Redesigning a nanobody against TusB from Marinobacter

What would you reach for first on a protein surface that offers a glutamate in a loop, with a small alanine and a tyrosine close by? That glutamate is the landmark of this site on the target, the sulfurtransferase complex subunit TusB from Marinobacter. The binder is a nanobody, a single antibody domain that grips through three loops, CDR1 to CDR3.

Target sequence: MTSLHTLHILNKTPGHPRSAACMEALRPGDALLLTENAVLALATSGCRGINIPVYALMPDVKARGLEQNAGEAALVSYPDMVDLTARAQHIISW

Starting binder sequence: EVQLQASGGGFVQPGGSLRLSCAASGATSDFYTMGWFRQAPGKEREFVSAIDTILSSIHYYADSVKGRFTISRDNSKNTVYLQMNSLRAEDTATYYCAWSVRARLTRSNPYWGQGTQVTVSS

Structure prediction before any mutation:
């Protein structure tokens, strides 16, 4: 039904080369999950224009004071993250 | 192309209830967020409610409908429902189903279905 091809899990800061590589790898049917320092992308407009679902792990967002910067990203709990990984055919950790 | 079919509108007295349905179909579509906007005559469309179709636990409501409206999804279908309770005259509007490939709906991005009329009057 509603399923993901690839879930991209990113934990690097927006300026990191792996973050750029992750963004270039995104395809229709994928989703992006921001964890750890990757949630800083919410503050830099780095997620604007991304035409796939973007999720950000709430504990990491909250720890960095970025709750009000979520924009079009959905904030998710750890149980939500587990559910999201279970729905993906492939998982790439960046 | 995505096709959205909304139904369930009607005439109801204040305090009454209605349940709207929106079925989505399309050969190439993975629907990530579906929901509802409404438009009263002479006003702009306003957000009502949305639900993430990947993670049904993620749902949103406009402040004006919190506690009265409940959005839900049938996990076996690309169908979302809006249960509208304690209806008021100000809820009178054409209700439009919408969807997006993003995790949240905005007025500027969603694809729209045809509207279904909800009229709340004595």
């Amino acid at each position: 039904m509603t399923s993901l091809h690839t879930l991209h899990i990113l934990n690097k800061t927006p300026g990191h080369p792996r973050s750029a590589a992750c963004m270039e790898a995104l395809r229709p049917g994928d989703a992006l999950l921001l964890t750890e320092n990757a949630v800083l992308a919410l503050a830099t407009s780095g997620c604007r224009g991304i035409n796939i679902p973007v999720y950000a792990l709430m504990p990491d967002v909250k720890a960095r004071g970025l709750e009000q910067n979520a924009g079009e990203a959905a904030l998710v709990s750890y149980p939500d993250m587990v559910d999201l990984t279970a729905r993906a055919q492939h998982i790439i950790s960046w | 192309e995505v096709q959205l079919q909304a139904s369930g509108g009607g005439f109801v007295q204040p305090g009454g209830s209605l349940r709207l349905s929106c079925a989505a179909s399309g050969a190439t579509s993975d629907f990530y967020t579906m929901g509802w906007f409404r438009q009263a005559p002479g006003k702009e469309r306003e957000f009502v409610s949305a639900i993430d179709t990947i993670l049904s636990s993620i749902h949103y409501y406009a402040d004006s409908v919190k506690g009265r409206f409940t959005i839900s999804r049938d996990n076996s279908k690309n169908t979302v429902y809006l249960q509208m309770n304690s209806l008021r005259a100000e809820d009178t509007a054409t209700y439009y189903c919408a969807w997006s490939v993003r995790a949240r709906l905005t007025r500027s991005n969603p694809y729209w279905g045809q509207g279904t009329q909800v009229t709340v009057s004595s």

Residues are numbered sequentially along each chain. The glutamate is Glu72 of the target, and in the starting model the binder's Arg102, in CDR3, forms a salt bridge with it. CDR2 covers another stretch, from Thr2 and Leu4 to Tyr55, Asp80, Asp83 and Leu84.

The structures are computed models, and so are the verdicts: every effect on binding is inferred from how a structure prediction model scored the interface, and nothing here was measured. The reference is the best design so far. Each trial starts from it, and only a variant ranked above it replaces it.

1. How should a variant with Asp52→Phe, Ile54→Lys, Val101→Ser and Arg102→Phe be ranked against the reference in binding the target? Prediction: far below it. The reference's Asp52 hydrogen-bonds to target Tyr55, Ile54 touches Thr2 and Leu4, Val101 touches Asn51, and Arg102 pairs with Glu72 while also hydrogen-bonding to Asn51 and the backbone of Ile50. With all four changed, the model finds no placement it trusts, so no new contacts can be read. One likely contributor is Phe102, which has no charge to offer Glu72.

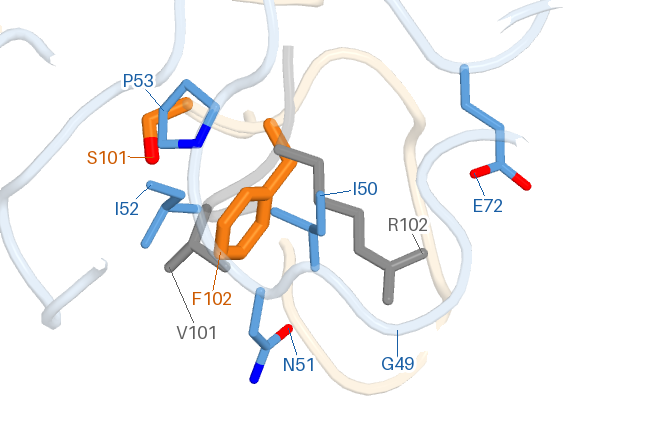
Close-up of Arg102→Phe and Val101→Ser near target residues Asn51, Pro53 and Glu72, with the old side chains gray, the new ones orange and the target's residues blue. In every panel, a dashed line is a polar contact in that particular model; the text counts only contacts that most of the models share.

2. Rank Leu55→Lys with Ser57→Arg against the reference: which binds the target more strongly? Prediction: the reference, by a wide margin. Its Leu55 lies against Asp80, Asp83 and Leu84 of the target, and its Ser57 hydrogen-bonds to Asp80. Two positive charges near two aspartates sound attractive, yet the variant has no dependable pose. Perhaps the loss of a nonpolar side chain beside Leu84 matters more, though the pair was never separated.

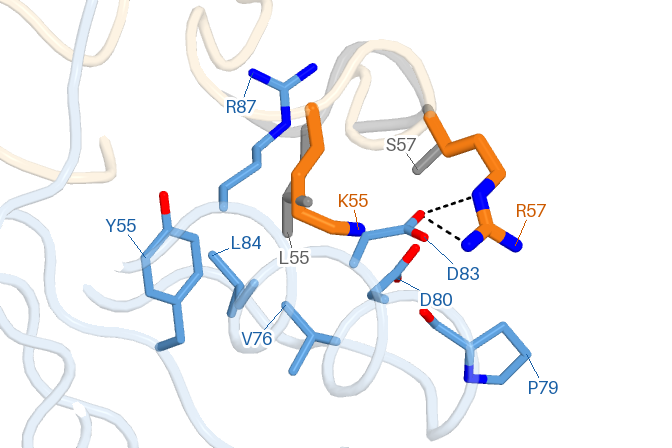
Close-up of Leu55→Lys and Ser57→Arg near target residues Asp80, Asp83 and Leu84.

3. Is the variant with Ile54→Leu and Arg102→Lys a stronger binder? Prediction: no, it binds about as well, so neither mutation is carried forward. Leu54 still touches Thr2, exchanges Leu4 for Arg87, and keeps the hydrogen bond from its own backbone to Arg87. Lys102 gives up the hydrogen bonds to Asn51 and the Ile50 backbone but holds its salt bridge with Glu72. Ala103, unchanged, now also touches Tyr55. Both swaps preserve the character of the side chain, nonpolar for nonpolar and positive for positive, which probably explains the tie.

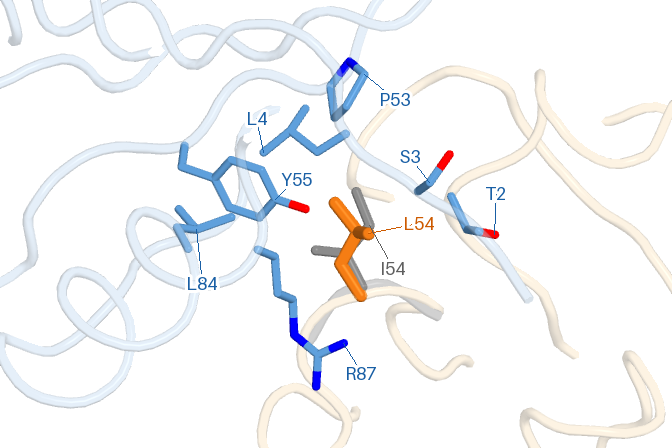
Close-up of Ile54→Leu near target residues Thr2, Leu4 and Arg87.

4. Evaluate how Val101→His together with Arg102→Lys affects this binder compared with the reference. Prediction: it probably matches the reference, which stays in place. Val101 touches Asn51; His101 only hovers near Asn51, Ile52 and Pro53. Lys102 retains the salt bridge with Glu72 and the hydrogen bond to the Ile50 backbone, losing only the one to Asn51. Again, a kept positive charge is a reasonable explanation for the small effect.

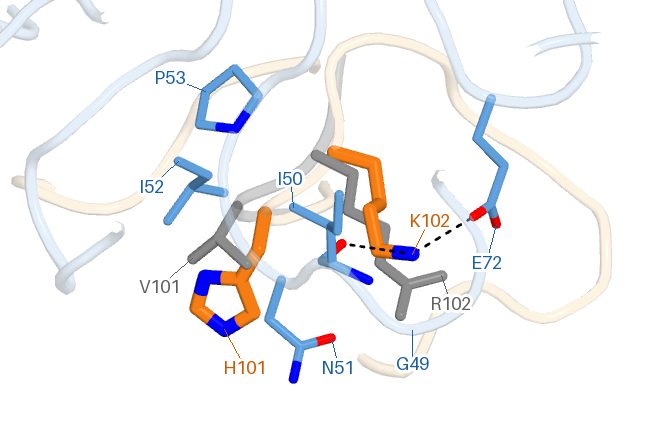
Close-up of Arg102→Lys and Val101→His near target residues Ile50, Asn51 and Glu72.

5. Does the combination of Tyr32→Met, Thr53→Asn, Ile58→Tyr and Arg102→Tyr leave the target bound more firmly than the reference does? Prediction: no, far less firmly. In the reference, Tyr32 rests on Pro53, Thr53 sits just within reach of Thr2, Ile58 touches Tyr55 and Ala74, and Arg102 makes its salt bridge with Glu72. The variant's pose is too uncertain to show what replaces them. Tyr102, like Phe102 earlier, lacks the positive charge, which may be part of the trouble; the other three changes cannot be cleared.

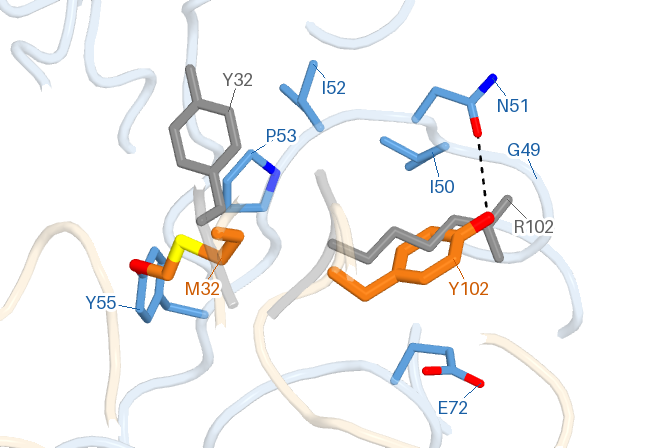
Close-up of Arg102→Tyr and Tyr32→Met near target residues Asn51, Pro53 and Glu72.

6. Is the pair Ser57→Trp and Arg102→Ser expected to be affinity-enhancing or affinity-reducing? Prediction: strongly reducing. The reference uses Ser57 to hydrogen-bond to Asp80 and Arg102 to engage Glu72, Asn51 and the Ile50 backbone. Neither replacement can be placed reliably. Ser102 is polar but short and uncharged, so it cannot restore the salt bridge, a plausible partial cause alongside the bulky Trp57.

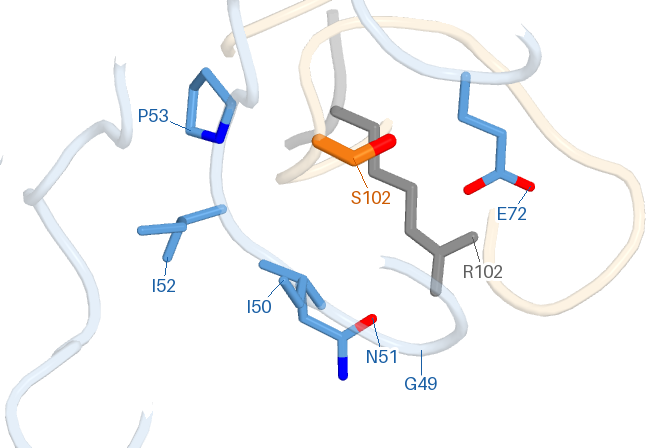
Close-up of Arg102→Ser near target residues Ile50, Asn51 and Glu72.

7. Where does the variant with Asp52→Tyr and Arg102→Phe rank against the reference? Prediction: far below it. Asp52 had both touched and hydrogen-bonded to the target's Tyr55, while Arg102 had held Glu72. The model loses confidence in the whole arrangement. Both mutations exchange a charged side chain for an aromatic one, and that shared loss of charge is the likeliest reason, without saying which position costs more.

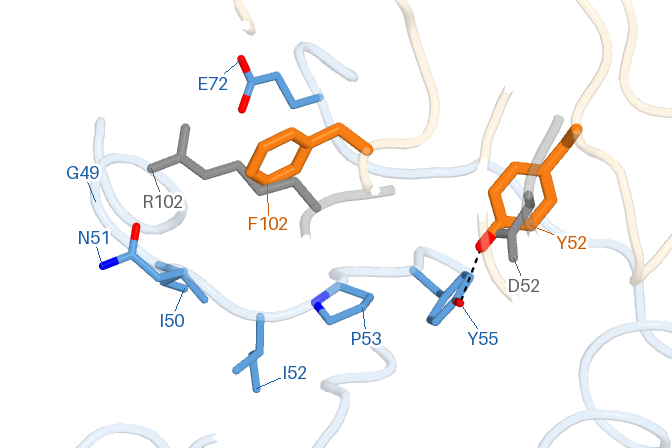
Close-up of Arg102→Phe and Asp52→Tyr near target residues Asn51, Tyr55 and Glu72.

8. Which binds the target more strongly, the reference or a variant with Leu55→Tyr, Ser57→Thr, Val101→Tyr and Ala103→Ile? Prediction: the reference, by far. Its Leu55 meets Asp80, Asp83 and Leu84, its Ser57 hydrogen-bonds to Asp80, its Val101 touches Asn51, and its Ala103 fits against Pro53 and Ala74. No trustworthy pose survives the changes. Since all four new side chains are larger, crowding is a fair guess.

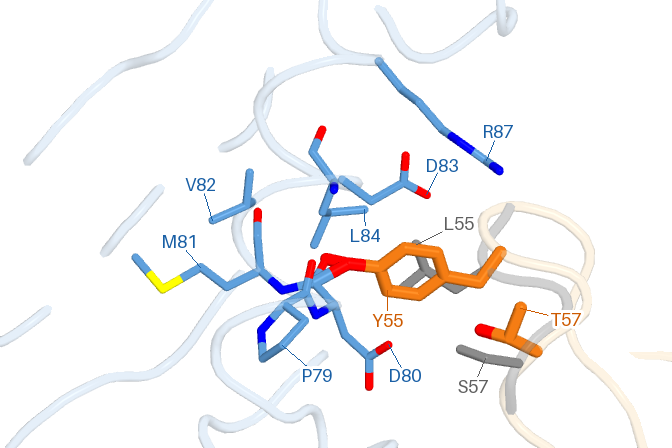
Close-up of Leu55→Tyr and Ser57→Thr near target residues Asp80, Asp83 and Leu84.

9. Is the variant with Phe31→Thr, Asp52→Glu, Val101→His and Arg102→Lys a stronger binder? Prediction: yes, stronger, and it becomes the reference. Phe31 was merely near Thr2, whereas Thr31 touches Pro53. Glu52 keeps the contact and hydrogen bond to Tyr55; His101 keeps Asn51; Lys102 keeps the Glu72 salt bridge but not the two hydrogen bonds. Around them, Thr53 gains Thr2, Ile54 trades Thr2 for Pro53, Ala103 gains Tyr55 and Ile58 loses it. His101 and Lys102 together merely tied in trial 4, so the gain probably depends on Thr31, Glu52 or the full combination.

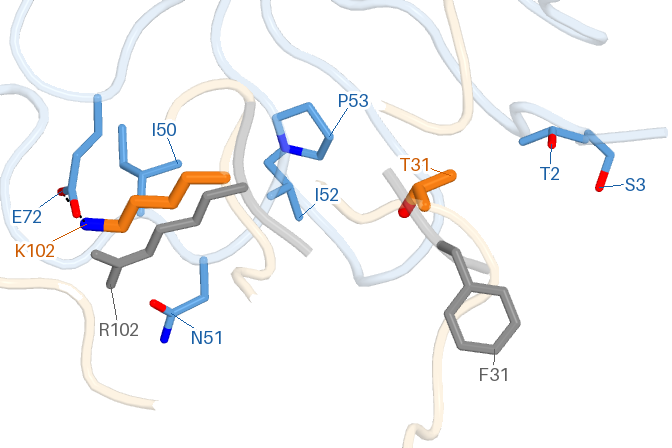
Close-up of Arg102→Lys and Phe31→Thr near target residues Thr2, Pro53 and Glu72.

10. Evaluate how Asp30→Ser, Thr53→Ser, Ile54→Leu and Leu55→Phe affect the new reference. Prediction: the variant probably underperforms it by a large margin. Here a pose can be read. Ser30 gains a hydrogen bond to the backbone of Ser3, where Asp30 was only close to Thr2. Ser53 loses Thr53's contact and backbone hydrogen bond to Thr2. Leu54 gives up Pro53 and Tyr55 for Thr2, keeping its backbone bond to Arg87. Phe55 still meets Asp83 and Leu84 but not Tyr55. The lost contacts may outweigh the gains, though they hardly account for so large a drop.

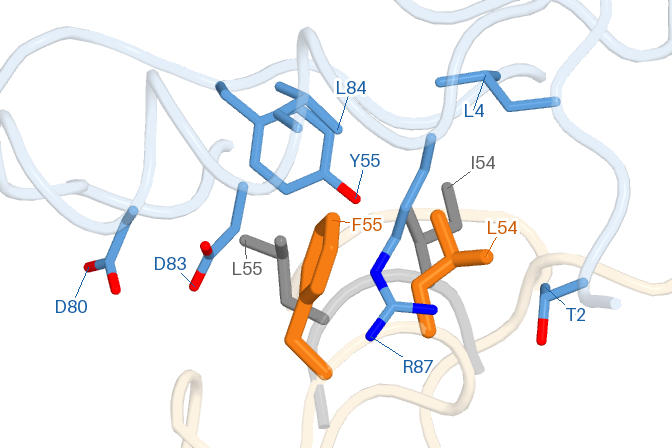
Close-up of Ile54→Leu and Leu55→Phe near target residues Thr2, Tyr55 and Leu84.

11. With Ser57→Gln and Leu105→Ile, is the target bound more firmly than by the reference? Prediction: yes, more firmly, and both mutations are carried forward. In this reference Ser57 had no lasting contact; Gln57 hydrogen-bonds to Asp83. Residue 105 touches nothing on the target before or after. Elsewhere, Thr106 gains a hydrogen bond to Glu72 and Arg104 loses Ala73. Glutamine's longer polar side chain plausibly helps it reach Asp83, but the two mutations were not tested apart.

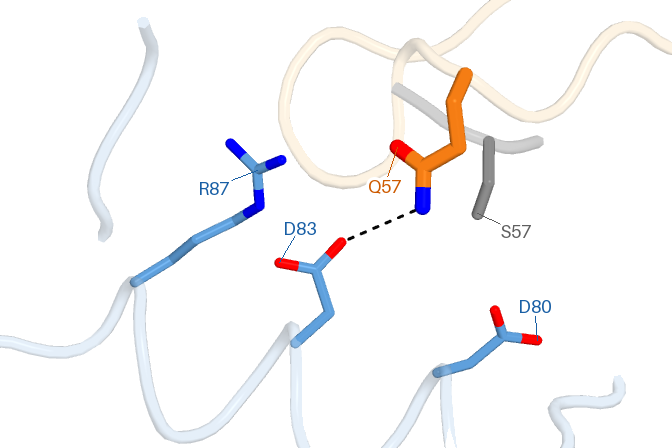
Close-up of Ser57→Gln near target residues Asp80, Asp83 and Arg87.

12. Are Thr31→His, Thr53→Gly, Ile54→Gly and Ala103→Arg expected to enhance affinity or reduce it? Prediction: to reduce it greatly. In the reference, Thr31 touches Leu4, Thr53 touches Thr2, Ile54 covers Leu4 and Pro53, and Ala103 nestles among Pro53, Tyr55 and Ala74. The variant yields no reliable arrangement. Glycine has no side chain to cover what Thr53 and Ile54 covered, a probable factor, though His31 and Arg103 may also do harm.

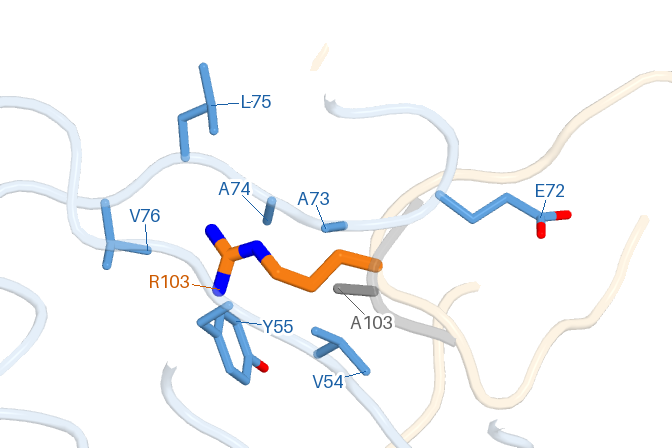
Close-up of Ala103→Arg, laid onto the earlier design's pose, near target residues Tyr55, Glu72 and Ala74.

13. How should Ile54→Tyr, Lys102→Trp, Arg104→Asn and Thr106→His rank, taken together, against the reference? Prediction: far below it. Three of these positions meet Glu72: Lys102 by salt bridge, with a further hydrogen bond to the Arg48 backbone; Arg104 by contact and a backbone-to-backbone hydrogen bond; and Thr106 by contact and hydrogen bond. Ile54 covers Leu4 and Pro53. The variant's pose is unresolved. Losing the positive charges of Lys102 and Arg104 beside Glu72 is a likely contributor.

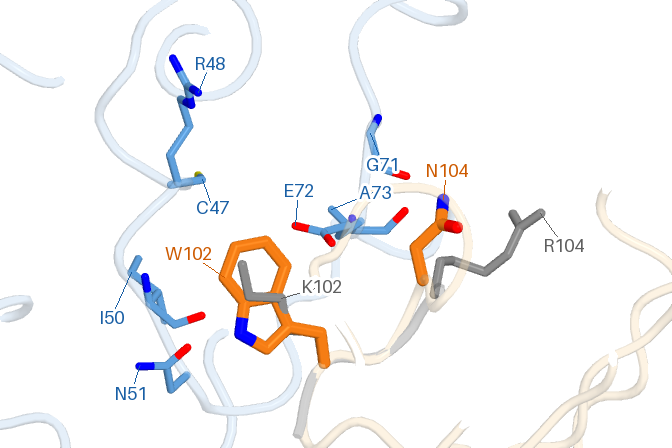
Close-up of Lys102→Trp and Arg104→Asn, laid onto the earlier design's pose, near target residues Arg48, Asn51 and Glu72.

14. Thr31→Phe, Ile54→Phe, Gln57→Ser and Lys102→Arg, or the reference: which is the stronger binder? Prediction: the reference, clearly and by a large margin. It has Thr31 on Leu4, Ile54 on Leu4 and Pro53, Gln57 hydrogen-bonded to Asp83, and Lys102 paired with Glu72. The model cannot settle the variant's position. Arg102 keeps the positive charge, so charge is a poor explanation here; the added bulk of Phe31 and Phe54 is a more likely one, still unproven.

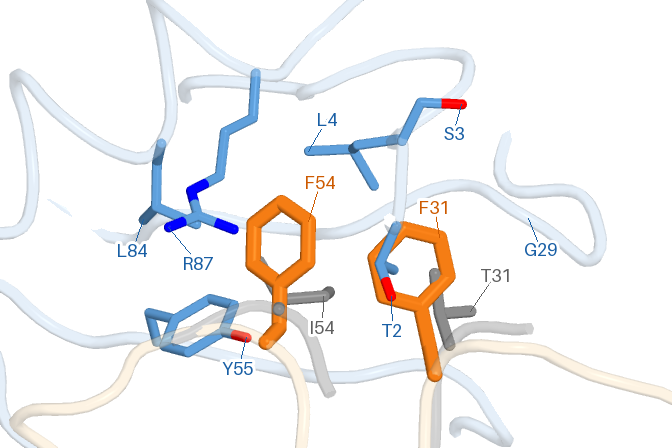
Close-up of Ile54→Phe and Thr31→Phe near target residues Thr2, Leu4 and Arg87.

15. Is a variant carrying Ser29→Ala, Asp30→Tyr, Thr53→Phe and Arg104→Phe a stronger binder? Prediction: no, it's a much weaker one. Ser29 and Asp30 lie only at the fringe, near the target's Gly29 and Thr2. Thr53 touches Thr2 directly, and Arg104 contacts Glu72 and Ala74. No confident contacts remain to compare. As with Asn104 before, Phe104 removes a positive charge beside Glu72, which may contribute.

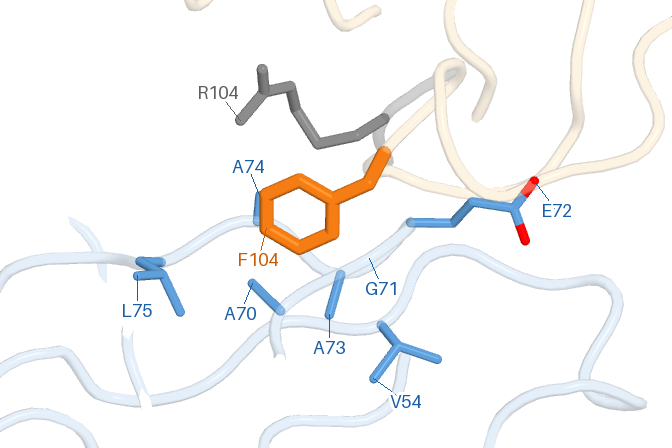
Close-up of Arg104→Phe, laid onto the earlier design's pose, near target residues Glu72, Ala73 and Ala74.

16. Evaluate how Ser29→Thr, Asp30→Thr, Lys102→Asp and Ala103→Gln affect the binder compared with the reference. Prediction: they probably make it underperform badly. Residues 29 and 30 are again peripheral, but Lys102 holds Glu72 and the Arg48 backbone, and Ala103 contacts Pro53, Tyr55 and Ala74. The variant has no dependable pose. Asp102 would set a negative charge toward the negative Glu72, so repulsion is a natural suspicion.

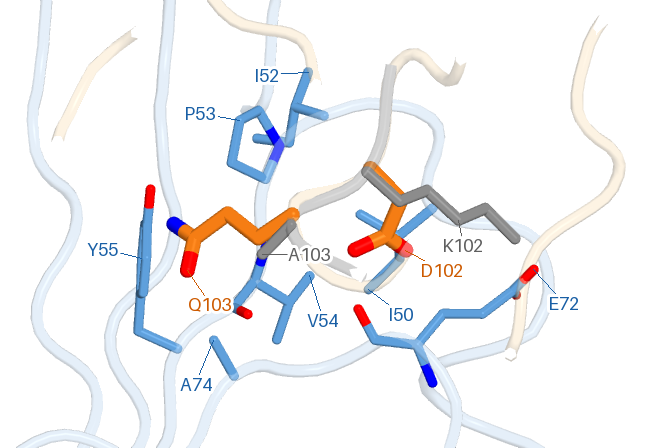
Close-up of Ala103→Gln and Lys102→Asp, laid onto the earlier design's pose, near target residues Pro53, Tyr55 and Glu72.

17. Do Ser29→Asn, Glu52→Gln, Ile58→Val and Thr106→Arg leave the target bound more firmly than the reference does? Prediction: no, far less firmly, although a pose remains readable. Gln52 keeps the contact and hydrogen bond to Tyr55. Val58, like Ile58, is only near Asp80, and Asn29 has no lasting contact. Arg106 exchanges Thr106's interactions with Glu72 for a hydrogen bond to the Gly71 backbone. Nearby, Tyr32 gains Pro53, Gln57 gains Asp80 and Ile54 swaps Pro53 for Thr2, while Lys102 loses the Arg48 backbone and Arg104 loses Ala74. This mixed exchange does not explain the size of the drop.

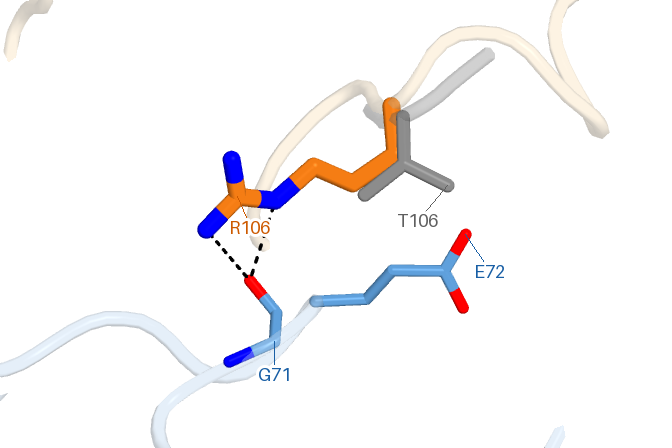
Close-up of Thr106→Arg near target residues Gly71 and Glu72.

The best design overall is therefore the variant from trial 11. It differs from the start by Phe31→Thr, Asp52→Glu, Ser57→Gln, Val101→His, Arg102→Lys and Leu105→Ile. It is predicted to bind far better than the starting design, with moderate confidence in its modelled interface.

Final binder sequence: EVQLQASGGGFVQPGGSLRLSCAASGATSDTYTMGWFRQAPGKEREFVSAIETILSQIHYYADSVKGRFTISRDNSKNTVYLQMNSLRAEDTATYYCAWSHKARITRSNPYWGQGTQVTVSS

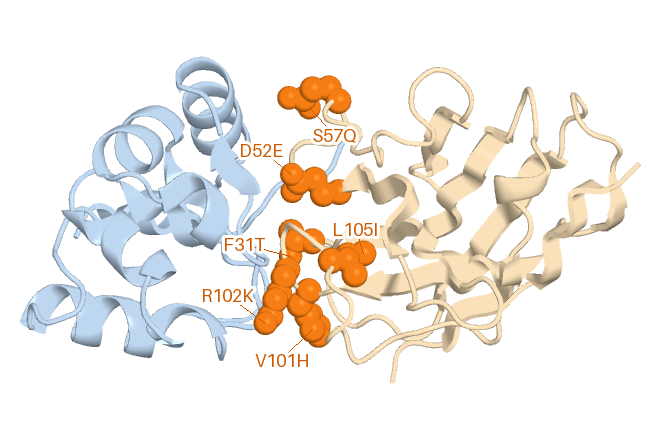
The whole final complex, with the target pale blue, the binder pale orange and the side chains that differ from the start shown as orange spheres.

What, then, does this target want from a binder? The predictions favor a positive side chain at position 102 facing Glu72. Lysine serves in the best design and arginine in the start, while every uncharged or acidic replacement appears in a variant that fell far behind. Arg104 and Thr106 support the same spot, and their replacements fared no better.

In CDR2, the predictions favor a nonpolar side chain of moderate size at 54, where isoleucine does well and leucine gave one tie and one large loss, and leucine at 55, beside Tyr55, Asp83 and Leu84. They favor an acid at 52 for Tyr55, a small threonine at 53 for Thr2, and a long polar glutamine at 57 for Asp83. Threonine at 31, histidine at 101 and a small alanine at 103 complete the favored set.

What should be avoided? Aromatic side chains at 52, 54, 55 and 102, glycine at 53 and 54, and anything larger than alanine at 103 all belong to variants predicted to be much weaker. Most of those mutations arrived in company, so each is a caution about a position, not a proven fault.